Reshaping a nanobody interface against a GntR-type protein

The starting design was a nanobody whose three binding loops, CDR1, CDR2 and CDR3, lay across a helical surface of its target, an HTH gntR-type domain-containing protein. All structures, and all verdicts on whether binding rose, fell or held, were computed rather than measured.

Target sequence: MTAIPQATAIDGYRWLKNDIIRGVYQPDEKLRMSLLTSRYALGVGPLREALSQLVAERLVTVVNQKGYRVAPMSEQELLDIFDARANMEAMLVRLAIERGGDEWEAELLARAHLLNKLESSDASERLLDEWDQRHQAFHTAIVAGCGSQYLLQMRERLFDLAARYRFIWLRTTVLSVEMLEDKHVQHQTLLDAILARDAGRASALMREHLLTPIPIIQQAMAGKL

Starting nanobody: QVQLQESGGGLVQAGDSLRLSCTTSGSTSGIFSVGWFRQAPGEEREFGASITTSGYTNYADSVKGRFTISRDNAKNTVYLQMNSLKAEDTAVYYCAASSFYLLKSVSRADYWGQGTQVTVSS

Co-folded model of the target and the binder:
């Protein structure tokens, strides 16, 4: 009789991180070890390893002798994270235009095509998760041409920190017809600048595009939406 | 708060040109587009033209080819160049600012100016 493989610390890390980003746990919520062991079917050891990594990534805080909590959220952090990400990705699109070849451009066009099909569809409000997945793939395809694995790793850390706030935007807008049209124009304008290899314009458009969610996120966090 | 100040309205004859200006001030960090709407007597306010902070423009069909929207980011000013004016262009022209990228309807506008009268005599 073959035993079922047990989940590892890496599995616990991935599951807990995803749940934190998607808001399964509230900001400042205490992460009780008994709950986590039950929910993820993991022992205390693997979960401590996962929590230690999430503390290093600033998604979890530790309170001396009182345990672990989901990291807080604030308007100050929203503005700082989004500004940092916008500037980094603006630099990365410039590098991608300078360094990316025909194969990079072809992959970008493929991701843009898939995103456009959802943004042109009447059914987009029912497909929030699919839109989000294709949206992320489009942005990742853009910066993939930048030629630096270390810059891409740093981008992923900013992407993860922003993700909790971006998820607020997604749940708040539910991709209404008006909001989807707005994003589509942003995506097409950015894509056109990239295909024209206009690094200055693409960089400015990327920075602007990444900042547009802020007003809705601010209102939602203040309880106005 | 965001404040919008229009200027440049007036009385002109059909076929003339006129340039409107809209200066934005205040806390503009959440504003991604500025545009012009107009309201003729007894009519609803309608979209004319809009421009994003990066320069993307959009026009209503009724003004395409005759009106040109532009911006000077250093002055925080958006211009509407109106050429070949017709009597039906007579309206109060309102500047609007929006957190939407594509400002093309009244519902997308977050802030409004006080308006400036444009009158085109035949």
């Amino acid at each position: 009789m073959t035993a079922i493989p047990q989940a590892t610390a890496i599995d616990g890390y991935r599951w807990l991180k995803n749940d934190i980003i998607r808001g399964v746990y509230q900001p400042d919520e205490k992460l009780r070890m008994s709950l986590l062991t039950s929910r993820y079917a993991l022992g205390v050891g693997p979960l401590r390893e996962a929590l230690s990594q999430l503390v290093a990534e600033r998604l979890v805080t530790v309170v001396n002798q009182k345990g672990y909590r989901v990291a807080p959220m604030s308007e100050q952090e929203l503005l700082d994270i989004f500004d940092a990400r916008a500037n980094m990705e603006a630099m990365l699109v410039r590098l991608a235009i300078e360094r990316g070849g025909d194969e990079w451009e072809a992959e970008l066009l493929a991701r843009a095509h898939l995103l456009n099909k959802l943004e042109s569809s009447d059914a987009s409000e029912r497909l929030l998760d699919e839109w989000d997945q294709r949206h992320q793939a489009f942005h990742t395809a853009i910066v993939a041409g930048c030629g630096s694995q270390y810059l891409l790793q740093m981008r992923e850390r900013l992407f993860d920190l922003a993700a909790r706030y971006r998820f607020i935007w997604l749940r708040t807008t539910v991709l209404s017809v008006e909001m989807l049209e707005d994003k589509h124009v942003q995506h097409q304008t950015l894509l056109d600048a990239i295909l024209a290899r206009d690094a200055g314009r693409a960089s400015a458009l990327m920075r602007e595009h990444l900042l547009t969610p802020i007003p809705i996120i601010q209102q939602a966090m203040a309880g106005k939406l | 708060q965001v404040q919008l100040q229009e200027s440049g309205g007036g009385l002109v004859q059909a076929g003339d040109s006129l340039r409107l200006s809209c200066t934005t001030s205040g806390s503009t960090s959440g504003i991604f587009s500025v545009g012009w709407f107009r309201q003729a007597p007894g009519e609803e306010r309608e979209f004319g033209a809009s421009i994003t902070t990066s320069g993307y423009t959009n026009y209503a069909d009724s003004v395409k080819g005759r009106f040109t929207i532009s911006r000077d980011n250093a002055k925080n000013t958006v211009y509407l160049q109106m050429n070949s004016l017709k009597a039906e262009d007579t309206a109060v022209y309102y500047c609007a600012a929006s957190s939407f990228y594509l400002l093309k309807s009244v519902s997308r506008a977050d802030y409004w100016g006080q308006g400036t009268q444009v009158t085109v005599s035949s």

Residues are numbered sequentially along each chain, with no antibody numbering scheme. In CDR1, Phe32 rested on a largely nonpolar patch formed by target Leu211, Thr212 and Pro215. In CDR2, Thr53 and Ser54 hydrogen-bonded to target Glu208, while Tyr56 leaned on target Val185. CDR3 covered an acidic stretch containing target Glu178, Glu181 and Asp182, where binder Lys104 and Arg108 formed salt bridges. Each variant was made from, and compared with, the parent sequence, meaning the best design up to that point.

The swap p.Phe100Arg, in CDR3, rendered the binder stickier toward the target in the prediction. Phenylalanine had lain against target Glu178, Met179 and Asp182, offering no charge to the acids. Arginine kept the Met179 contact, formed salt bridges with Glu178 and Asp182, and hydrogen-bonded to the Glu178 backbone. Its long stem and positive tip probably suited this mixed surface better. The variant became the parent sequence.

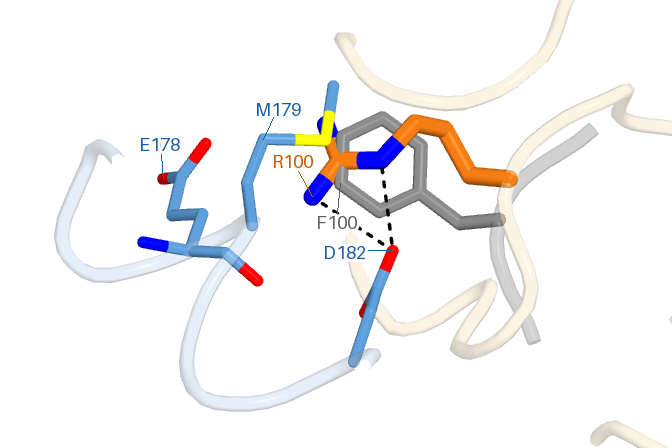
The p.Phe100Arg swap, with the old side chain in gray, the new one in orange, and target Glu178, Met179 and Asp182 in blue. Here and below, any dashes link polar atoms that lie close in one sampled model; only those that persist from model to model count as bonds in the text.

The predicted binding outcome for p.Ser99Gln, next door in CDR3, was a wash. Like serine, glutamine touched target Pro215, and it also reached target Gln219 with a hydrogen bond, while binder Tyr101 lost contact with target Val185. A new hydrogen bond may bring little when it merely replaces bonds to water. The swap was not kept.

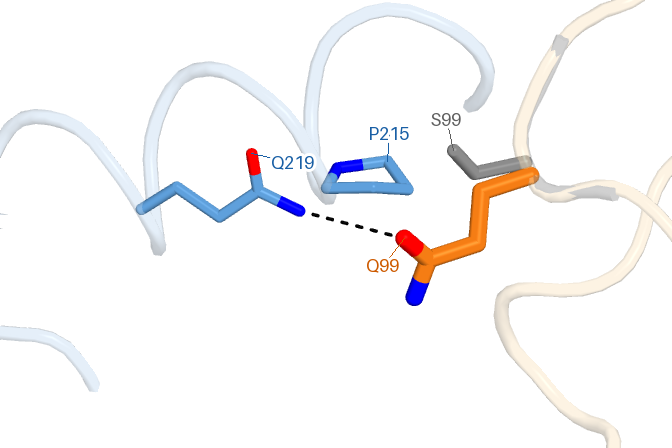
The p.Ser99Gln swap beside target Pro215 and Gln219.

The p.Thr52Asn + p.Tyr101Lys variant, modelled with the target, appeared to be a far weaker binder. Thr52 in CDR2 had only grazed target Glu208, whereas Tyr101 in CDR3 had hydrogen-bonded to it and also pressed against target Asp182, Val185 and Gln186. No reliable binding arrangement emerged for the variant. Losing the broad aromatic ring was a plausible cause, but the two swaps could not be separated, and both were dropped.

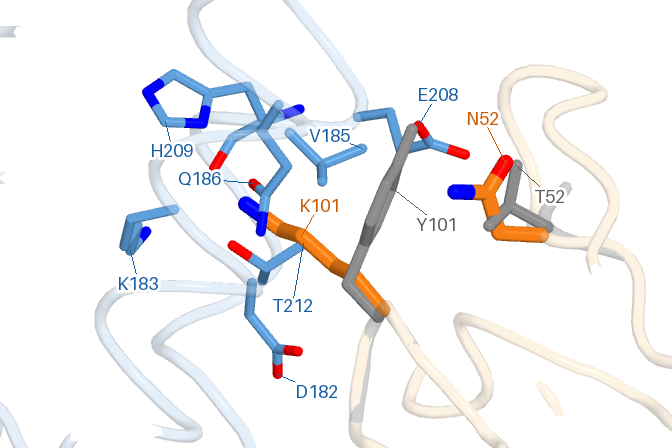
The p.Thr52Asn + p.Tyr101Lys variant overlaid on the parent's pose, with target residues including Asp182, Val185, Gln186 and Glu208.

With p.Gly55Glu + p.Tyr101Trp, computed binding improved. Position 55 in CDR2 made no lasting target contact before or after. Tryptophan preserved tyrosine's contacts with target Val185, Gln186 and Glu208, including the hydrogen bond, and traded target Asp182 for Thr212. Binder Thr52 gained a hydrogen bond to target Glu208, and binder Ser54 settled against target Ala204 and Glu208. A larger ring that could still donate a hydrogen bond offered a possible explanation, though neither swap was tested alone. Both entered the parent sequence.

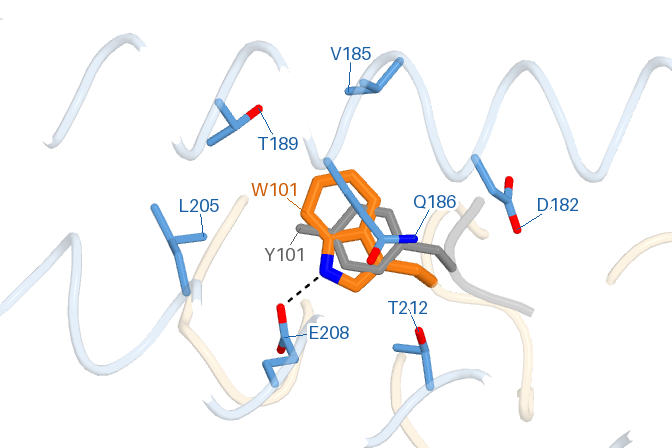
The p.Tyr101Trp swap among target residues including Val185, Gln186, Glu208 and Thr212.

Together, p.Thr52Leu + p.Tyr56Phe + p.Trp101Phe left the binder far less sticky in the model. Binder Thr52 and Trp101 had hydrogen-bonded to target Glu208, and binder Tyr56 had rested on target Val185 and Thr189. None of the new side chains could donate a hydrogen bond, which may have left Glu208 short of partners. The variant could not be placed reliably enough to check this, and it was discarded.

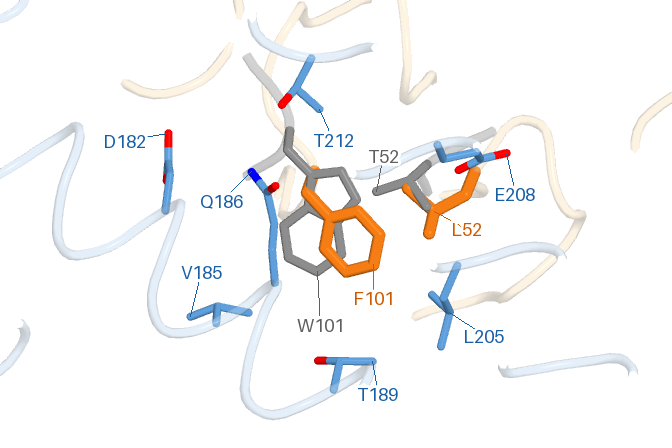
The p.Thr52Leu + p.Trp101Phe swaps, with target residues including Val185, Gln186 and Glu208.

Against the parent sequence, the predicted outcome for p.Phe32Val + p.Arg108Ile was a large loss. The short valine in CDR1 touched target Glu208 and Thr212 but no longer reached Leu211 or Pro215. In CDR3, isoleucine lay against target Glu178, giving up arginine's salt bridges to target Glu181 and Asp182. Binder Arg100 and Lys104 lost salt bridges too. Poorer packing and poorer charge pairing could both have contributed, and neither swap was kept.

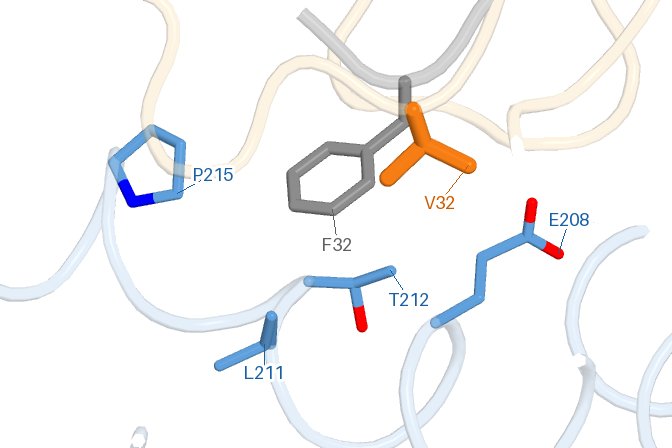
The p.Phe32Val swap with target Glu208, Leu211, Thr212 and Pro215.

Modelled in the complex, p.Phe32Leu + p.Ser54Glu + p.Arg108Leu seemed a much weaker binder. The nanobody shifted, and its Leu32 met target Gln186, Glu208 and Thr212, away from Leu211 and Pro215. Binder Ser54 had hydrogen-bonded to target Glu208; glutamate found a salt bridge with target Arg201 but brought its negative charge close to that same Glu208, probably causing repulsion. Binder Leu108 touched target Glu178 without replacing arginine's salt bridges. The parent sequence stood.

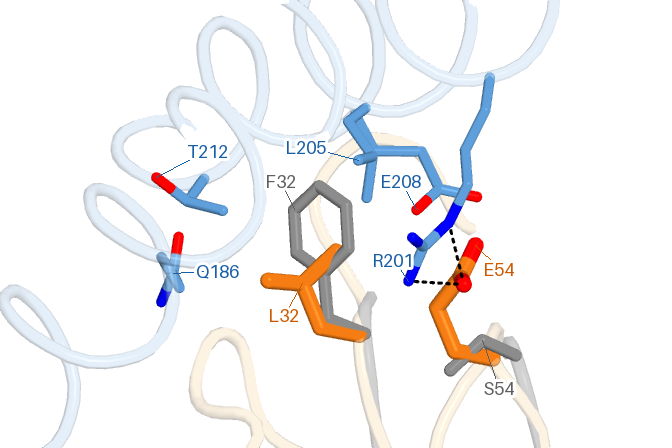
The p.Phe32Leu + p.Ser54Glu swaps, with the parent overlaid on the variant's pose, near target Gln186, Arg201, Leu205, Glu208 and Thr212.

With p.Thr52Tyr alone, predicted binding worsened sharply. Threonine had hydrogen-bonded to target Glu208, and the variant yielded no dependable pose. Tyrosine also carries a hydroxyl, but at the end of a long, rigid ring, so it probably could not fit where CDR2 met the target. Thr52 stayed.

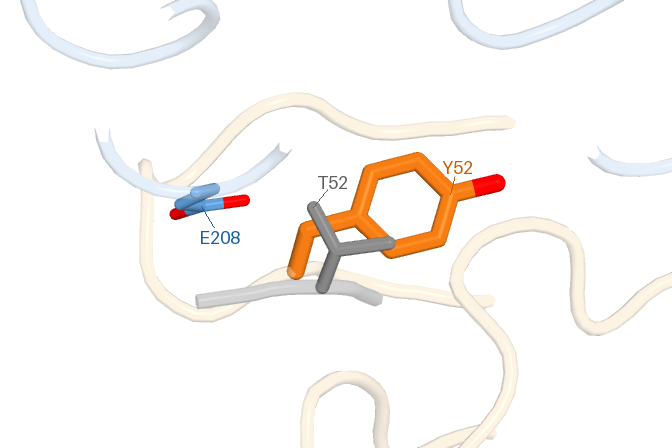
The p.Thr52Tyr swap with target Glu208.

The combination p.Gly30Leu + p.Asn58Lys + p.Ser99Gln was predicted to make the binder stickier. In CDR1, Gly30 had only brushed target Pro215, whereas leucine made a hydrophobic contact with target Ile214. Position 58 in CDR2 had no persistent target contact in either form, and position 99 stayed against target Pro215. Elsewhere, binder Lys104 gained a salt bridge to target Asp182, and binder Arg108 exchanged target Glu181 for Glu178. Since p.Ser99Gln had been neutral in an earlier parent, the leucine contact or the added positive charge seemed likelier contributors, though neither was isolated. All three swaps joined the parent sequence.

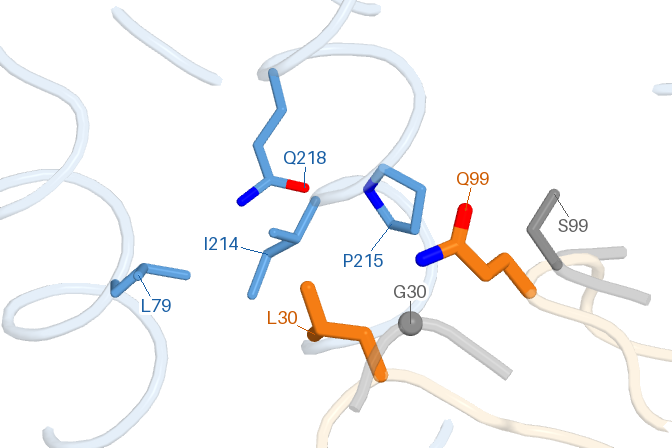
The p.Gly30Leu + p.Ser99Gln swaps with target Leu79, Ile214, Pro215 and Gln218.

For p.Phe32Leu + p.Thr53Arg, the computed outcome was a heavy loss of binding. Leucine held target Thr212 and Pro215 but let go of Leu211, and binder Leu30 slipped from target Ile214 to Pro215. In CDR2, Arg53 kept its backbone hydrogen bond to target Glu208 but lacked the one from threonine's side chain. Either swap could have been responsible, and new polar contacts in CDR3 evidently did not compensate. Both were set aside.

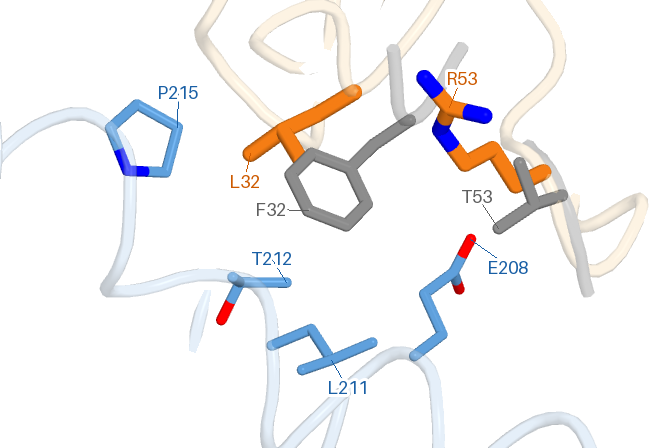
The p.Phe32Leu + p.Thr53Arg swaps with target Glu208, Leu211, Thr212 and Pro215.

The p.Phe32Tyr variant came out of the modelling as a weaker binder. Tyrosine retained phenylalanine's contacts with target Leu211, Thr212 and Pro215 and added a hydrogen bond to the Leu211 backbone, so the contacts did not explain the loss. Possibly, removing water from the hydroxyl cost more than the bond returned. Phe32 was retained.

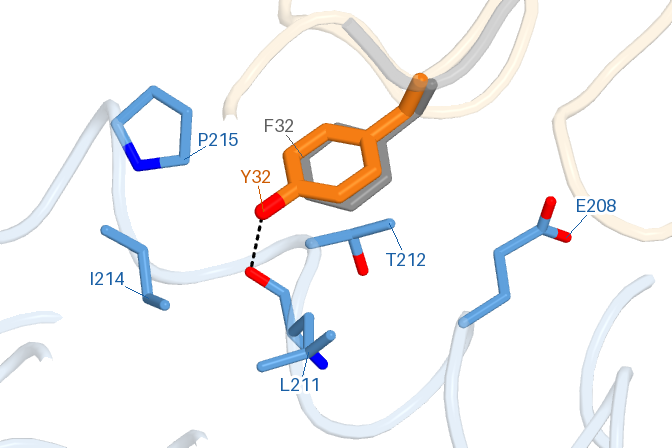
The p.Phe32Tyr swap with target Glu208, Leu211, Thr212, Ile214 and Pro215.

Under p.Phe32Ile + p.Trp101Gln, expected binding fell steeply. The nanobody adopted a different pose, with its Ile32 against target Leu205, away from the patch phenylalanine had covered. Binder Gln101 found no stable contact, where tryptophan had spanned target Asp182, Val185, Gln186, Glu208 and Thr212. The two rings may together have fixed the binder's orientation. The parent sequence was unchanged.

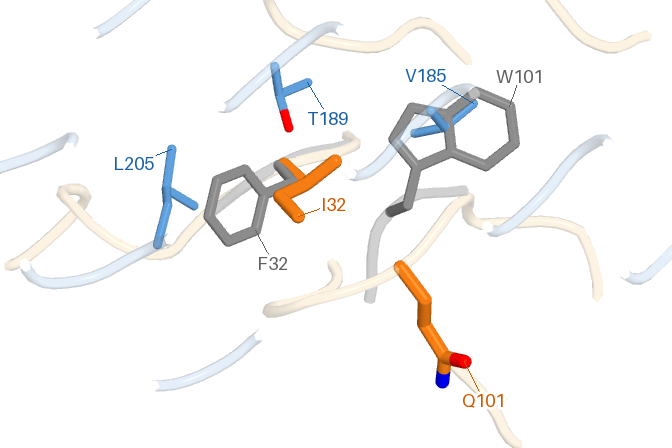
The p.Phe32Ile + p.Trp101Gln swaps, with the parent overlaid on the variant's pose, near target Val185, Thr189 and Leu205.

In the prediction, p.Leu30Gly + p.Phe32Leu rendered the binder much less sticky. These swaps removed the side chain resting on target Ile214 and shrank the one covering target Leu211, Thr212 and Pro215. No trustworthy pose resulted, so a loosened hydrophobic grip by CDR1 could only be inferred. Neither swap was carried forward.

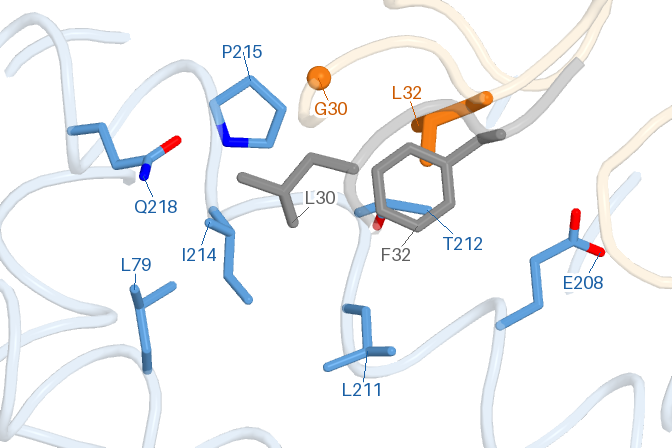
The p.Leu30Gly + p.Phe32Leu swaps, with target residues including Leu211, Thr212, Ile214 and Pro215.

Relative to the parent sequence, p.Tyr56His + p.Arg100Ile + p.Arg108Gly brought a large predicted loss. Tyrosine had sat against target Val185, which histidine merely skimmed, along with Thr189 and Arg201. Binder Ile100 lost arginine's hold on target Glu178 and Met179 and scarcely reached Asp182, while binder Gly108 gave up the salt bridges to both acids. Binder Lys104 also parted from target Asp182. Stripping positive charge from CDR3 plausibly mattered, although its share could not be separated from that of His56. The variant was dropped.

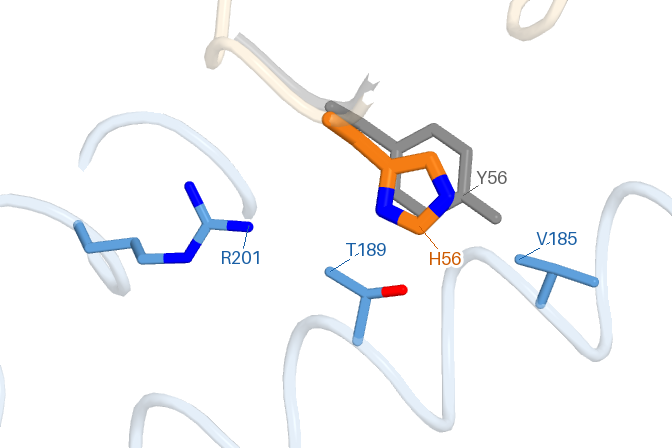
The p.Tyr56His swap with target Val185, Thr189 and Arg201.

Modelled with the target, p.Phe32Thr appeared to bind far more weakly. Threonine lost the contacts with target Leu211, Thr212 and Pro215 and made only glancing contact with target Glu208. As a lone swap, it showed that a change at binder position 32 sufficed for a large predicted loss, probably because a small polar side chain left the patch uncovered. It was not adopted.

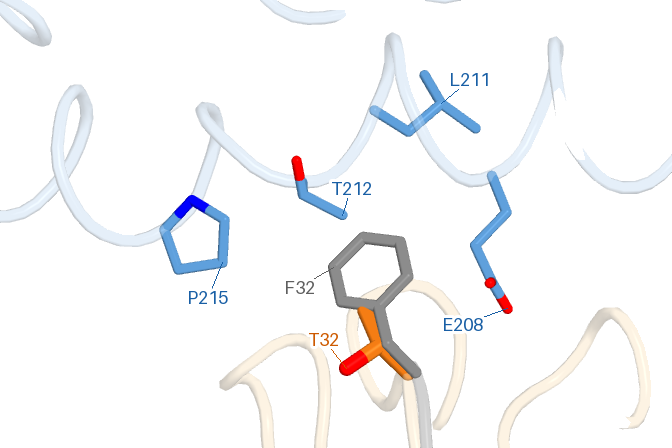
The p.Phe32Thr swap with target Glu208, Leu211, Thr212 and Pro215.

The best design overall carried p.Gly30Leu + p.Gly55Glu + p.Asn58Lys + p.Ser99Gln + p.Phe100Arg + p.Tyr101Trp. It was predicted to bind far better than the starting design, and its interface was modelled with confidence.

Final nanobody: QVQLQESGGGLVQAGDSLRLSCTTSGSTSLIFSVGWFRQAPGEEREFGASITTSEYTKYADSVKGRFTISRDNAKNTVYLQMNSLKAEDTAVYYCAASQRWLLKSVSRADYWGQGTQVTVSS

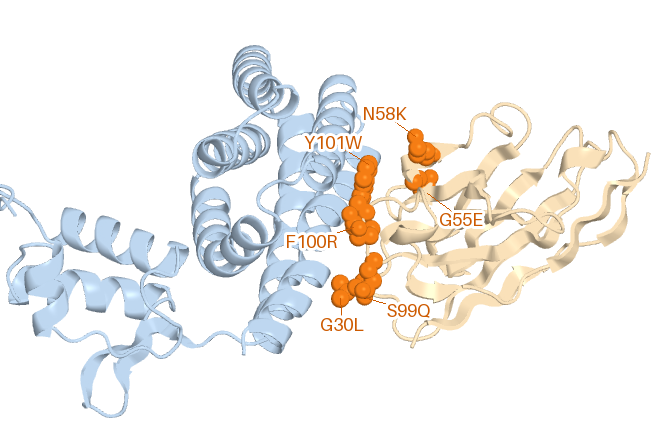
The whole final complex, with the target in pale blue, the binder in pale orange, and side chains that differ from the start as orange spheres.

The predictions favored a binder that matched three neighboring parts of this target. Over target Leu211, Thr212 and Pro215, they favored phenylalanine at binder position 32. Tyrosine and threonine each did worse alone, and every combination containing valine, leucine or isoleucine there did far worse. Binder Leu30 extended the nonpolar contact to target Ile214, although its separate value was untested.

Around target Glu208, they favored small hydrogen-bond donors, namely binder Thr52, Thr53 and Ser54, together with a large aromatic donor such as Trp101, which joined binder Tyr56 on target Val185. Variants that put bulk or negative charge at binder positions 52 to 54, or removed the ring or donor at 101, all fared badly, though mostly alongside other swaps.

Along the acidic stretch from target Glu178 to Asp182, they favored long, positive side chains at binder positions 100, 104 and 108, with the cleanest evidence for Arg100. That preference appeared to be local, since variants with lysine at 101 or arginine at 53 lost predicted binding. The changes to avoid were those that uncovered the nonpolar patch, crowded target Glu208 or deprived it of donors, or took positive charge away from the acidic stretch.